# Substitutions in a nanobody against a Geoalkalibacter protein

The target is a soluble ligand binding domain-containing protein from Geoalkalibacter, possibly just one domain: MNARQGVLLLIGTILTFLLLNQGRLLFSVQELPAPAPAPSSQIIVEIAAGVPRPGIYQFSDGLLWPAVISLTDLDCVRSAQQSSFPDASVANGQRLAFSCNSLNKLEVETSWMSAAHRMALGVSLHPDRMSLDDWQALPGIGPRLAERIEQDRQLNGDFERIDRLRRVKGIGAGRISQWRKFFLK

The starting binder is a nanobody: QVQLQESGGGLVQAGGSLRLSCTVSGRTSSTHVMGWFRQAAGKGREFVAAMYWNINYTYHTDSVKGRFTISKDSAKNTMYLQMNSLKPEDTAVYYCAHQSLLYNPRDEEYYDNWGQGTQVTVSS

Co-folded model of the target and the binder:
């Protein structure tokens, strides 16, 4: 099963939950069901490589790195020493890619799920975990504004919270209010 | 259903050693967690050690680090707890436990299958 099939299955399950039980498509006409909030006890992680079924996974909160690594099908993992594994919790919205390097040692590449995926799955965004493409997933942000946001972060430091984006030319209270529902405080 | 059977308990003098075994039968995923817990008379059950079955990753409570070693024999579907340098405070009923999901190995609430227990008594 490839990553696209895993993502489709996961998205299908979420959409079925949101649509309730109609035999017909609900998205076209009527009041759409509200998206289920991301449960505070669950985390969503994208595993892009190193597992039999790459895709998006949903876990209970408190998931440890060894639990995620145990899902891999990599030869270097089965013989690896415990000291080569991270000993921390996996973060909500992380994107992970596992591989074996030329020394047959586990390598873990970490990044964040795209903002489009996080928004669709109810995972809160963070202004310091956004690529240029991620910013453009928000309404009203084109390439030039996205570049201005990232340039500001490079020059003036992390935003920490969405309200700090007011320091960027072209971003006022109205835009921040429009975007706040996608971000935590 | 997963069934667990402990063996290897007994009476030993302080400083001695014992090896506990836990044989697993029934349907298990290759990606599961096995643990050892213990309960001294009049006390609550406490975490001792745990392991992820398909990787070399183990946990030990601080009071047993360096003295107890959790291990497995996959061919026999058996988990072990090698207990060295035993102390009277190690006296307890030892339980093996299994969780089908990959939750926190130290938290007994996530374990859904338990053995019957085996008594370990360490005399001074």

The target site includes a strand and loop from Gln58 to Leu64, a helical patch from Pro66 to Leu71, and a stretch bearing Gln82, Phe85 and Asp87. Numbering is sequential along each chain, not by an antibody scheme.

All complexes here are modelled, and all binding outcomes are predictions drawn from them. Each round alters the incumbent, the best design so far. The starting binder has no reliable pose on the target.

## Round 1: His57, Phe59, Ile102

Q: Is complex formation favoured by histidine in place of the binder's Tyr57, phenylalanine in place of Tyr59 and isoleucine in place of Leu102?

A: It is predicted to be disfavoured, so the starting design stays. Neither version docks convincingly, leaving no contacts to explain the difference.

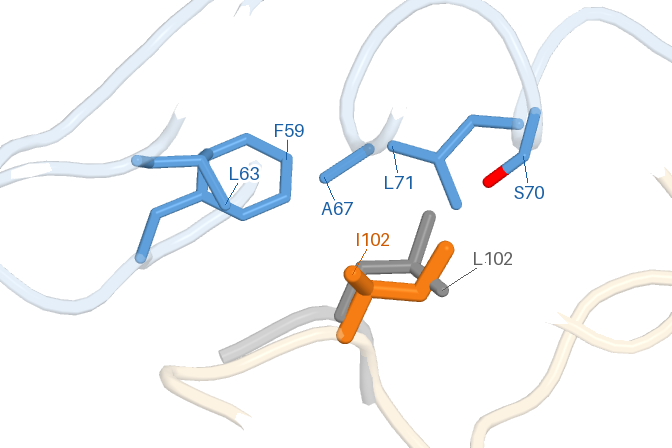
Isoleucine (orange) in place of Leu102 (gray) near target Phe59 and Leu71 (blue), with the old binder laid onto the new pose. Here and below, any dashes link polar atoms that lie close in one sampled model; the description keeps to bonds found in a majority of the models.

## Round 2: Ser58, Gly103

Q: My colleague expects poorer binding with serine in place of Thr58 and glycine in place of Tyr103. Do you agree?

A: No, predicted binding is far stronger, and this becomes the incumbent. A definite pose appears, with a backbone hydrogen bond from Ser58 to target Gln82, while Gly103 grazes target Ser60, Gly62 and Leu63. Removing the ring may let the binder's CDR3 loop settle against this stretch, though neither substitution is tested alone.

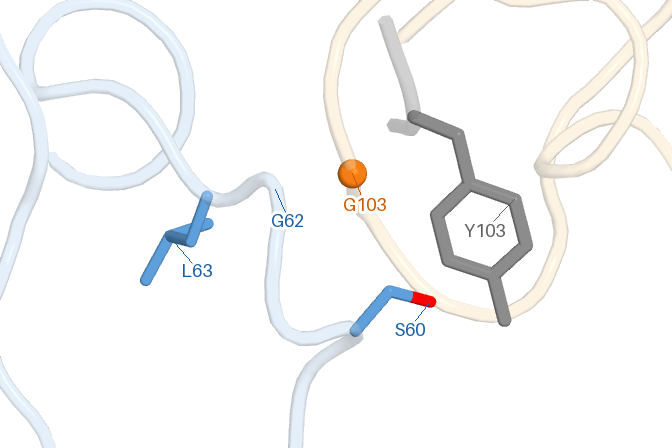
Glycine in place of Tyr103, beside target Ser60, Gly62 and Leu63.

## Round 3: Thr58, Thr101, Tyr103

Q: Suppose someone puts threonine in place of both Ser58 and Leu101, and tyrosine in place of Gly103. Is that an upgrade?

A: No, a predicted downgrade, and the incumbent stays. Leu101 rests against target Gln42, Phe59 and Ser60, whereas Thr101 makes no lasting contact. The pose shifts, Tyr103 lies against target Phe59 and Ser60, and binder Leu102 loses its hold on both. The ring seems a poor substitute for the leucines' packing.

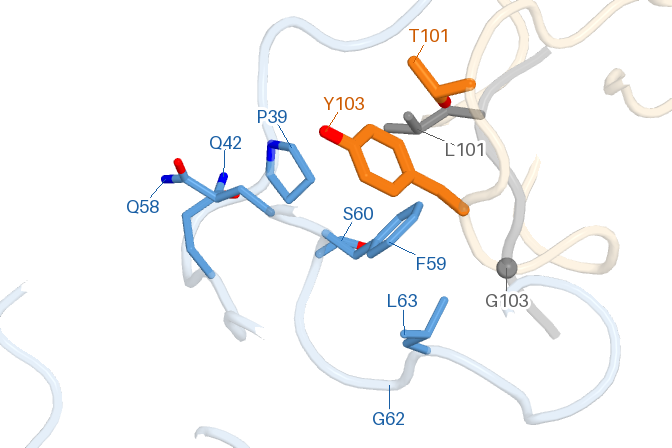
Tyrosine in place of Gly103 and threonine in place of Leu101, near target Gln42, Phe59 and Ser60.

## Round 4: Tyr32, Phe52, Phe57

Q: Do tyrosine in place of His32 and phenylalanine in place of both Tyr52 and Tyr57 favour or disfavour the complex?

A: They strongly disfavour it in the model and are dropped. Position 32 loses target Leu71. Both phenylalanines still meet target Pro66, but binder Asn54 and Ile55 lose packing against target Ser70 and Pro66, respectively. A poorer fit along the helix may contribute, though no single substitution can be blamed.

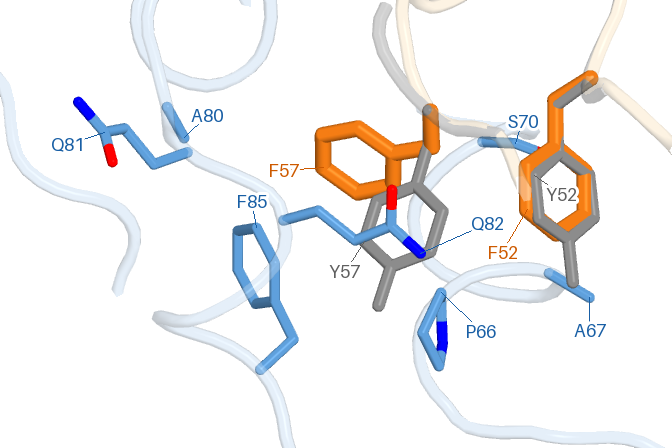
Phenylalanine in place of Tyr52 and Tyr57 near target Pro66 and Phe85, with the old binder laid onto the new pose.

## Round 5: Phe52, Phe101

Q: Is it true, as my colleague thinks, that phenylalanine in place of both Tyr52 and Leu101 weakens binding?

A: Yes, predicted binding is far poorer, and the incumbent holds. Tyr52 sits against target Pro66 and Ala67, and Leu101 against the strand, but the variant has no dependable pose. The lost hydroxyl or the bulkier ring at 101 could be responsible.

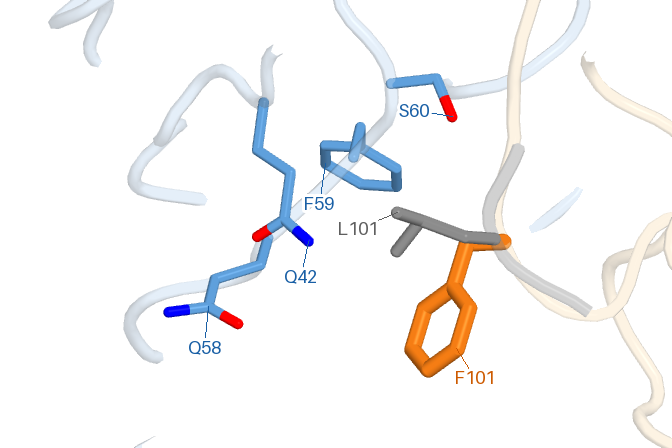
Phenylalanine in place of Leu101, overlaid on the earlier pose near target Gln42 and Phe59.

## Round 6: Asn32, Gln56, Gly59

Q: Would asparagine in place of His32, glutamine in place of Asn56 and glycine in place of Tyr59 upgrade binding?

A: No, the model gives a large downgrade, and none is kept. In the incumbent, His32 touches target Leu71, Asn56 skims target Ala80 and Gln82, and Tyr59 hydrogen-bonds to target Asp87. Glycine cannot supply that side-chain bond, perhaps one reason the variant finds no clear pose.

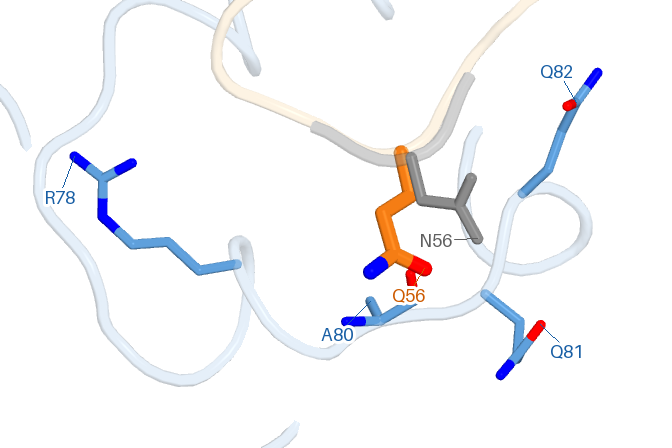
Glutamine in place of Asn56, overlaid on the earlier pose near target Ala80 and Gln82.

## Round 7: Asp55, Phe103, Ser110

Q: Is complex formation favoured by aspartate in place of Ile55, phenylalanine in place of Gly103 and serine in place of Tyr110?

A: It is computed to be heavily disfavoured, with no reliable pose, so the incumbent stays. Ile55 lies among target Pro66, Ser70, Val77 and Phe85, a mostly nonpolar setting that probably suits a charge badly. Phe103 restores bulk, and serine is likely too short to copy Tyr110's hydrogen bond to target Asp61.

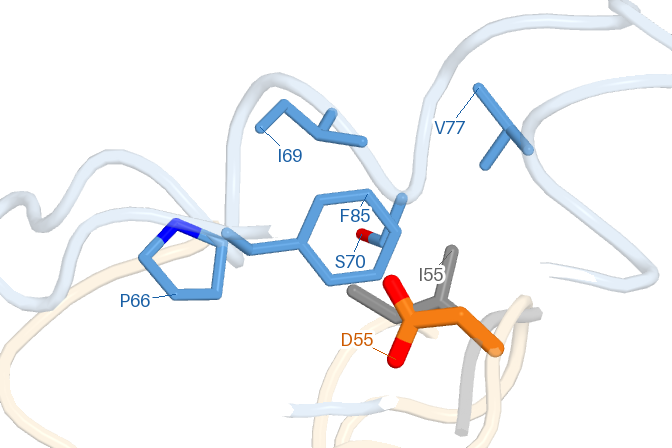
Aspartate in place of Ile55, overlaid on the earlier pose near target Pro66, Val77 and Phe85.

## Round 8: His31, Trp57, Asp104

Q: My colleague suspects that histidine in place of Thr31, tryptophan in place of Tyr57 and aspartate in place of Asn104 weaken binding. Your opinion?

A: No, modelled binding is stronger, and all three carry forward. Trp57 keeps tyrosine's contacts with target Pro66, Gln82 and Phe85 and adds Asp87. Asp104 retains a backbone hydrogen bond with target Gly62 and now meets Leu64, while binder Tyr110 gains a bond to that glycine. His31, like threonine, has no steady partner. The broader ring is a plausible but unproven contributor.

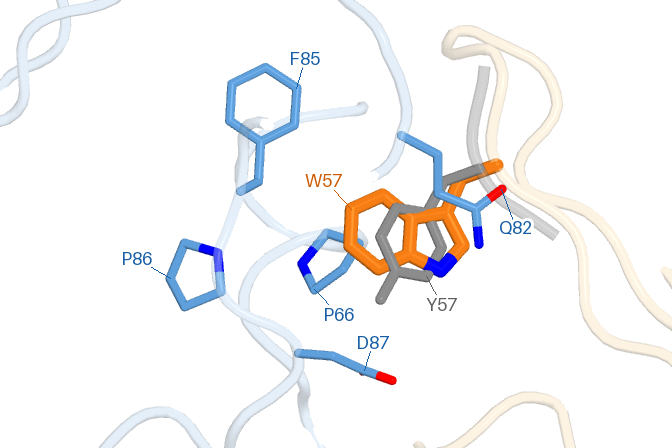
Tryptophan in place of Tyr57, beside target Pro66, Gln82, Phe85 and Asp87.

## Round 9: Gln56, Arg57

Q: Suppose we put glutamine in place of Asn56 and arginine in place of Trp57. An upgrade?

A: No, a steep predicted downgrade, and both are discarded. The variant cannot be placed with confidence. Asn56 only brushes target Gln82, so the likelier cause is trading the ring against target Pro66 and Phe85 for a flexible, charged chain.

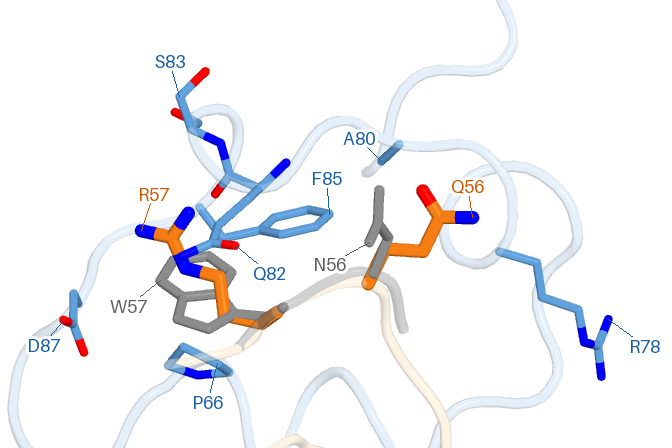
Arginine in place of Trp57 and glutamine in place of Asn56, overlaid on the earlier pose near target Pro66, Gln82 and Phe85.

## Round 10: Asn58, Tyr103

Q: Is the complex favoured or disfavoured by asparagine in place of Ser58 and tyrosine in place of Gly103?

A: Strongly disfavoured, by prediction, so the incumbent remains. Asn58 keeps the backbone bond to target Gln82, and Tyr103 hydrogen-bonds to target Ser60. However, the pose moves, parting binder Leu101 from target Gln42 and Phe59, and binder His32 from target Leu71. As in round 3, bulk at 103 appears to displace useful packing.

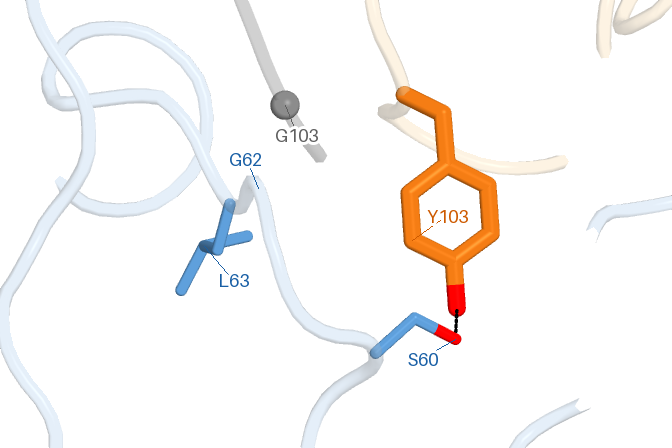
Tyrosine in place of Gly103, beside target Ser60, Gly62 and Leu63.

## Round 11: Arg101, Val102, Thr110

Q: Does binding suffer, as my colleague believes, with arginine in place of Leu101, valine in place of Leu102 and threonine in place of Tyr110?

A: Yes, severely in the model, and the incumbent stands. Both leucines cover target Phe59, Leu102 also reaches target Ala67 and Leu71, and Tyr110 bonds to target Asp61 and Gly62. The variant has no settled pose, plausibly because a charge and two shorter side chains cannot reproduce that fit.

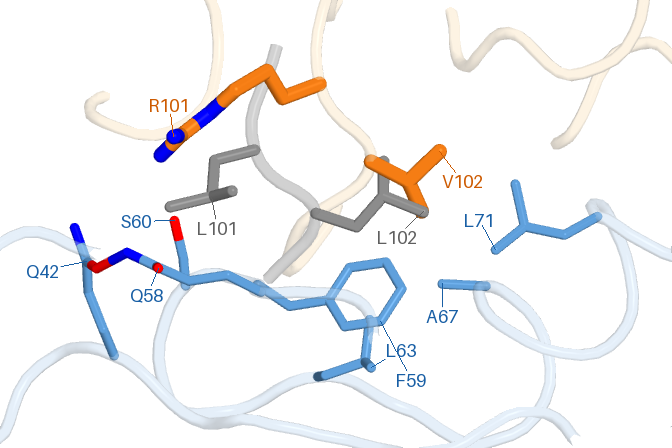
Valine in place of Leu102 and arginine in place of Leu101, near target Phe59, Ala67 and Leu71.

## Round 12: Tyr32, Arg109, Glu112

Q: Would tyrosine in place of His32, arginine in place of Glu109 and glutamate in place of Asp112 be an upgrade?

A: Yes, a predicted upgrade, and the new incumbent. Glu109 sits near the similarly charged target Asp61, whereas Arg109 just brushes target Pro37 and Ala38, so relief of repulsion may help. Neither Tyr32 nor Glu112 makes steady contact, but binder His31 takes over target Leu71, and Trp57 extends to target Ile69 and Ser70. Meanwhile, binder Ile55 leaves target Pro66, and the backbone bonds to target Ser60 rearrange. The credit cannot be divided.

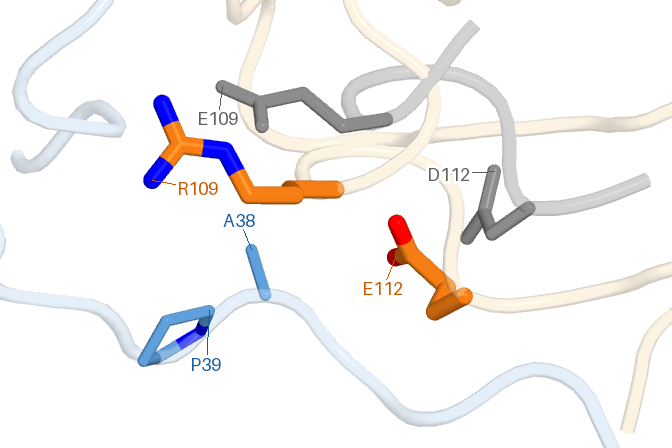
Arginine in place of Glu109 and glutamate in place of Asp112, with target Ala38 and Pro39.

## Round 13: Phe57, Glu109

Q: Is complex formation favoured by phenylalanine in place of Trp57 and glutamate in place of Arg109?

A: Disfavoured, the model says, and neither is kept. The smaller ring gives up target Ile69, Ser70 and Val77 while gaining Asp87. The pose shifts, taking binder Leu101 from target Gln42 and Phe59 to Leu71. Glu109 has no steady contact, so the contacts do not reveal whether its charge matters.

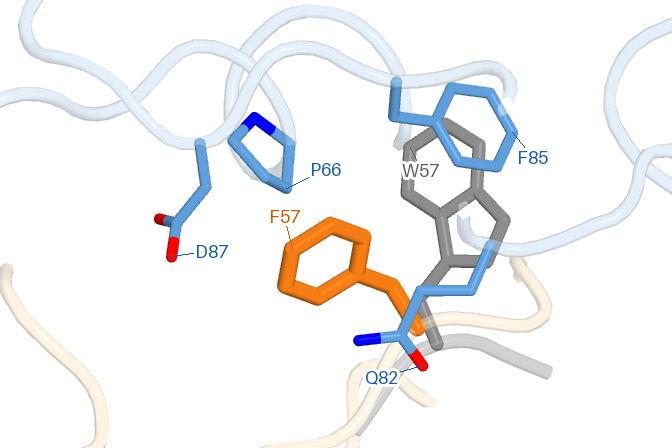
Phenylalanine in place of Trp57 near target Pro66 and Phe85, with the old binder laid onto the new pose.

## Round 14: Ser52, Met101, Asp109

Q: My colleague expects weaker binding from serine in place of Tyr52, methionine in place of Leu101 and aspartate in place of Arg109. Is that so?

A: Yes, computed binding is much weaker, with no trustworthy pose, and the incumbent stays. Serine removes the ring against target Pro66 and Ala67, methionine changes the shape meeting target Phe59, and aspartate restores a negative charge at 109. Any of these could matter.

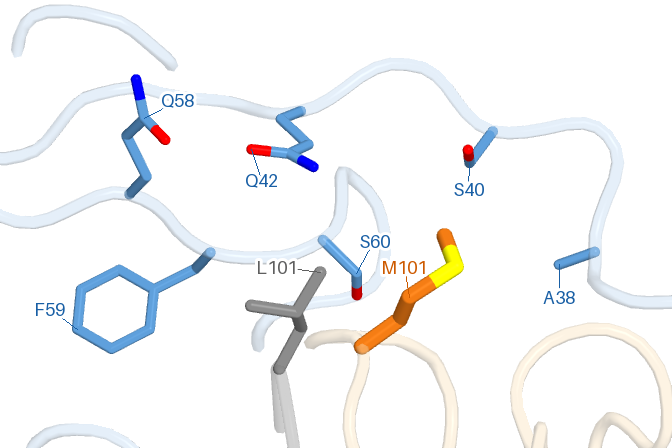
Methionine in place of Leu101, overlaid on the earlier pose near target Gln42, Phe59 and Ser60.

## Round 15: Tyr101, Tyr102, Glu110

Q: Suppose someone puts tyrosine in place of both Leu101 and Leu102, and glutamate in place of Tyr110. Is that an upgrade?

A: No, a large predicted downgrade, leaving the incumbent unchanged. No convincing pose remains. Two rings may crowd the leucines' space around target Phe59, and glutamate may repel target Asp61, Tyr110's hydrogen-bond partner.

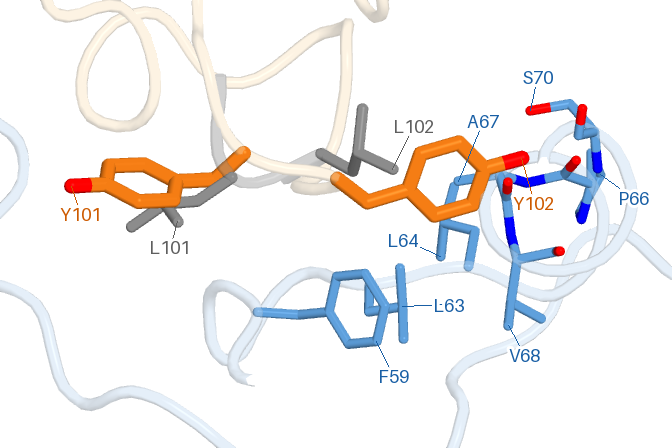
Tyrosine in place of Leu101 and Leu102, overlaid on the earlier pose near target Phe59, Leu63 and Ala67.

## What this target wants

The best design comes from round 12 and is predicted to bind far better than the start, with a confidently modelled interface: QVQLQESGGGLVQAGGSLRLSCTVSGRTSSHYVMGWFRQAAGKGREFVAAMYWNINWSYHTDSVKGRFTISKDSAKNTMYLQMNSLKPEDTAVYYCAHQSLLGDPRDERYYENWGQGTQVTVSS

It carries the substitutions His31, Tyr32, Trp57, Ser58, Gly103, Asp104, Arg109 and Glu112.

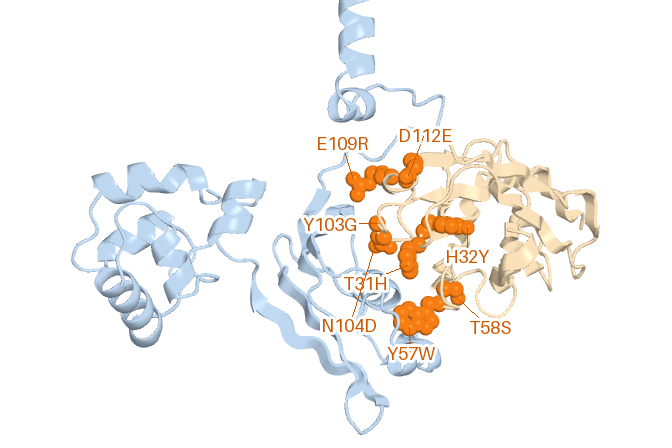
The final complex, with the target pale blue, the binder pale orange and side chains that differ from the start as orange spheres.

In the binder's CDR2 loop, the predictions favour aromatic residues: a broad Trp57 spanning the target's helical patch and Phe85, Tyr52 against target Pro66 and Ala67, and Tyr59 bonded to target Asp87. Binder Asn54 and Ser58 add hydrogen bonds to target Ser70, Arg78 and Gln82.

In CDR3, they favour leucines at 101 and 102 around target Phe59, then a compact Gly103, with the loop's backbone bonded to target Ser60 and Gly62. Binder Arg106 forms a salt bridge with target Asp87, and Tyr110 bonds to target Asp61.

The predictions argue against rings at 103, charges at 55 or 57, replacing either leucine or Tyr110, and probably acids at 109. Because every round combines substitutions, each of these preferences remains an inference.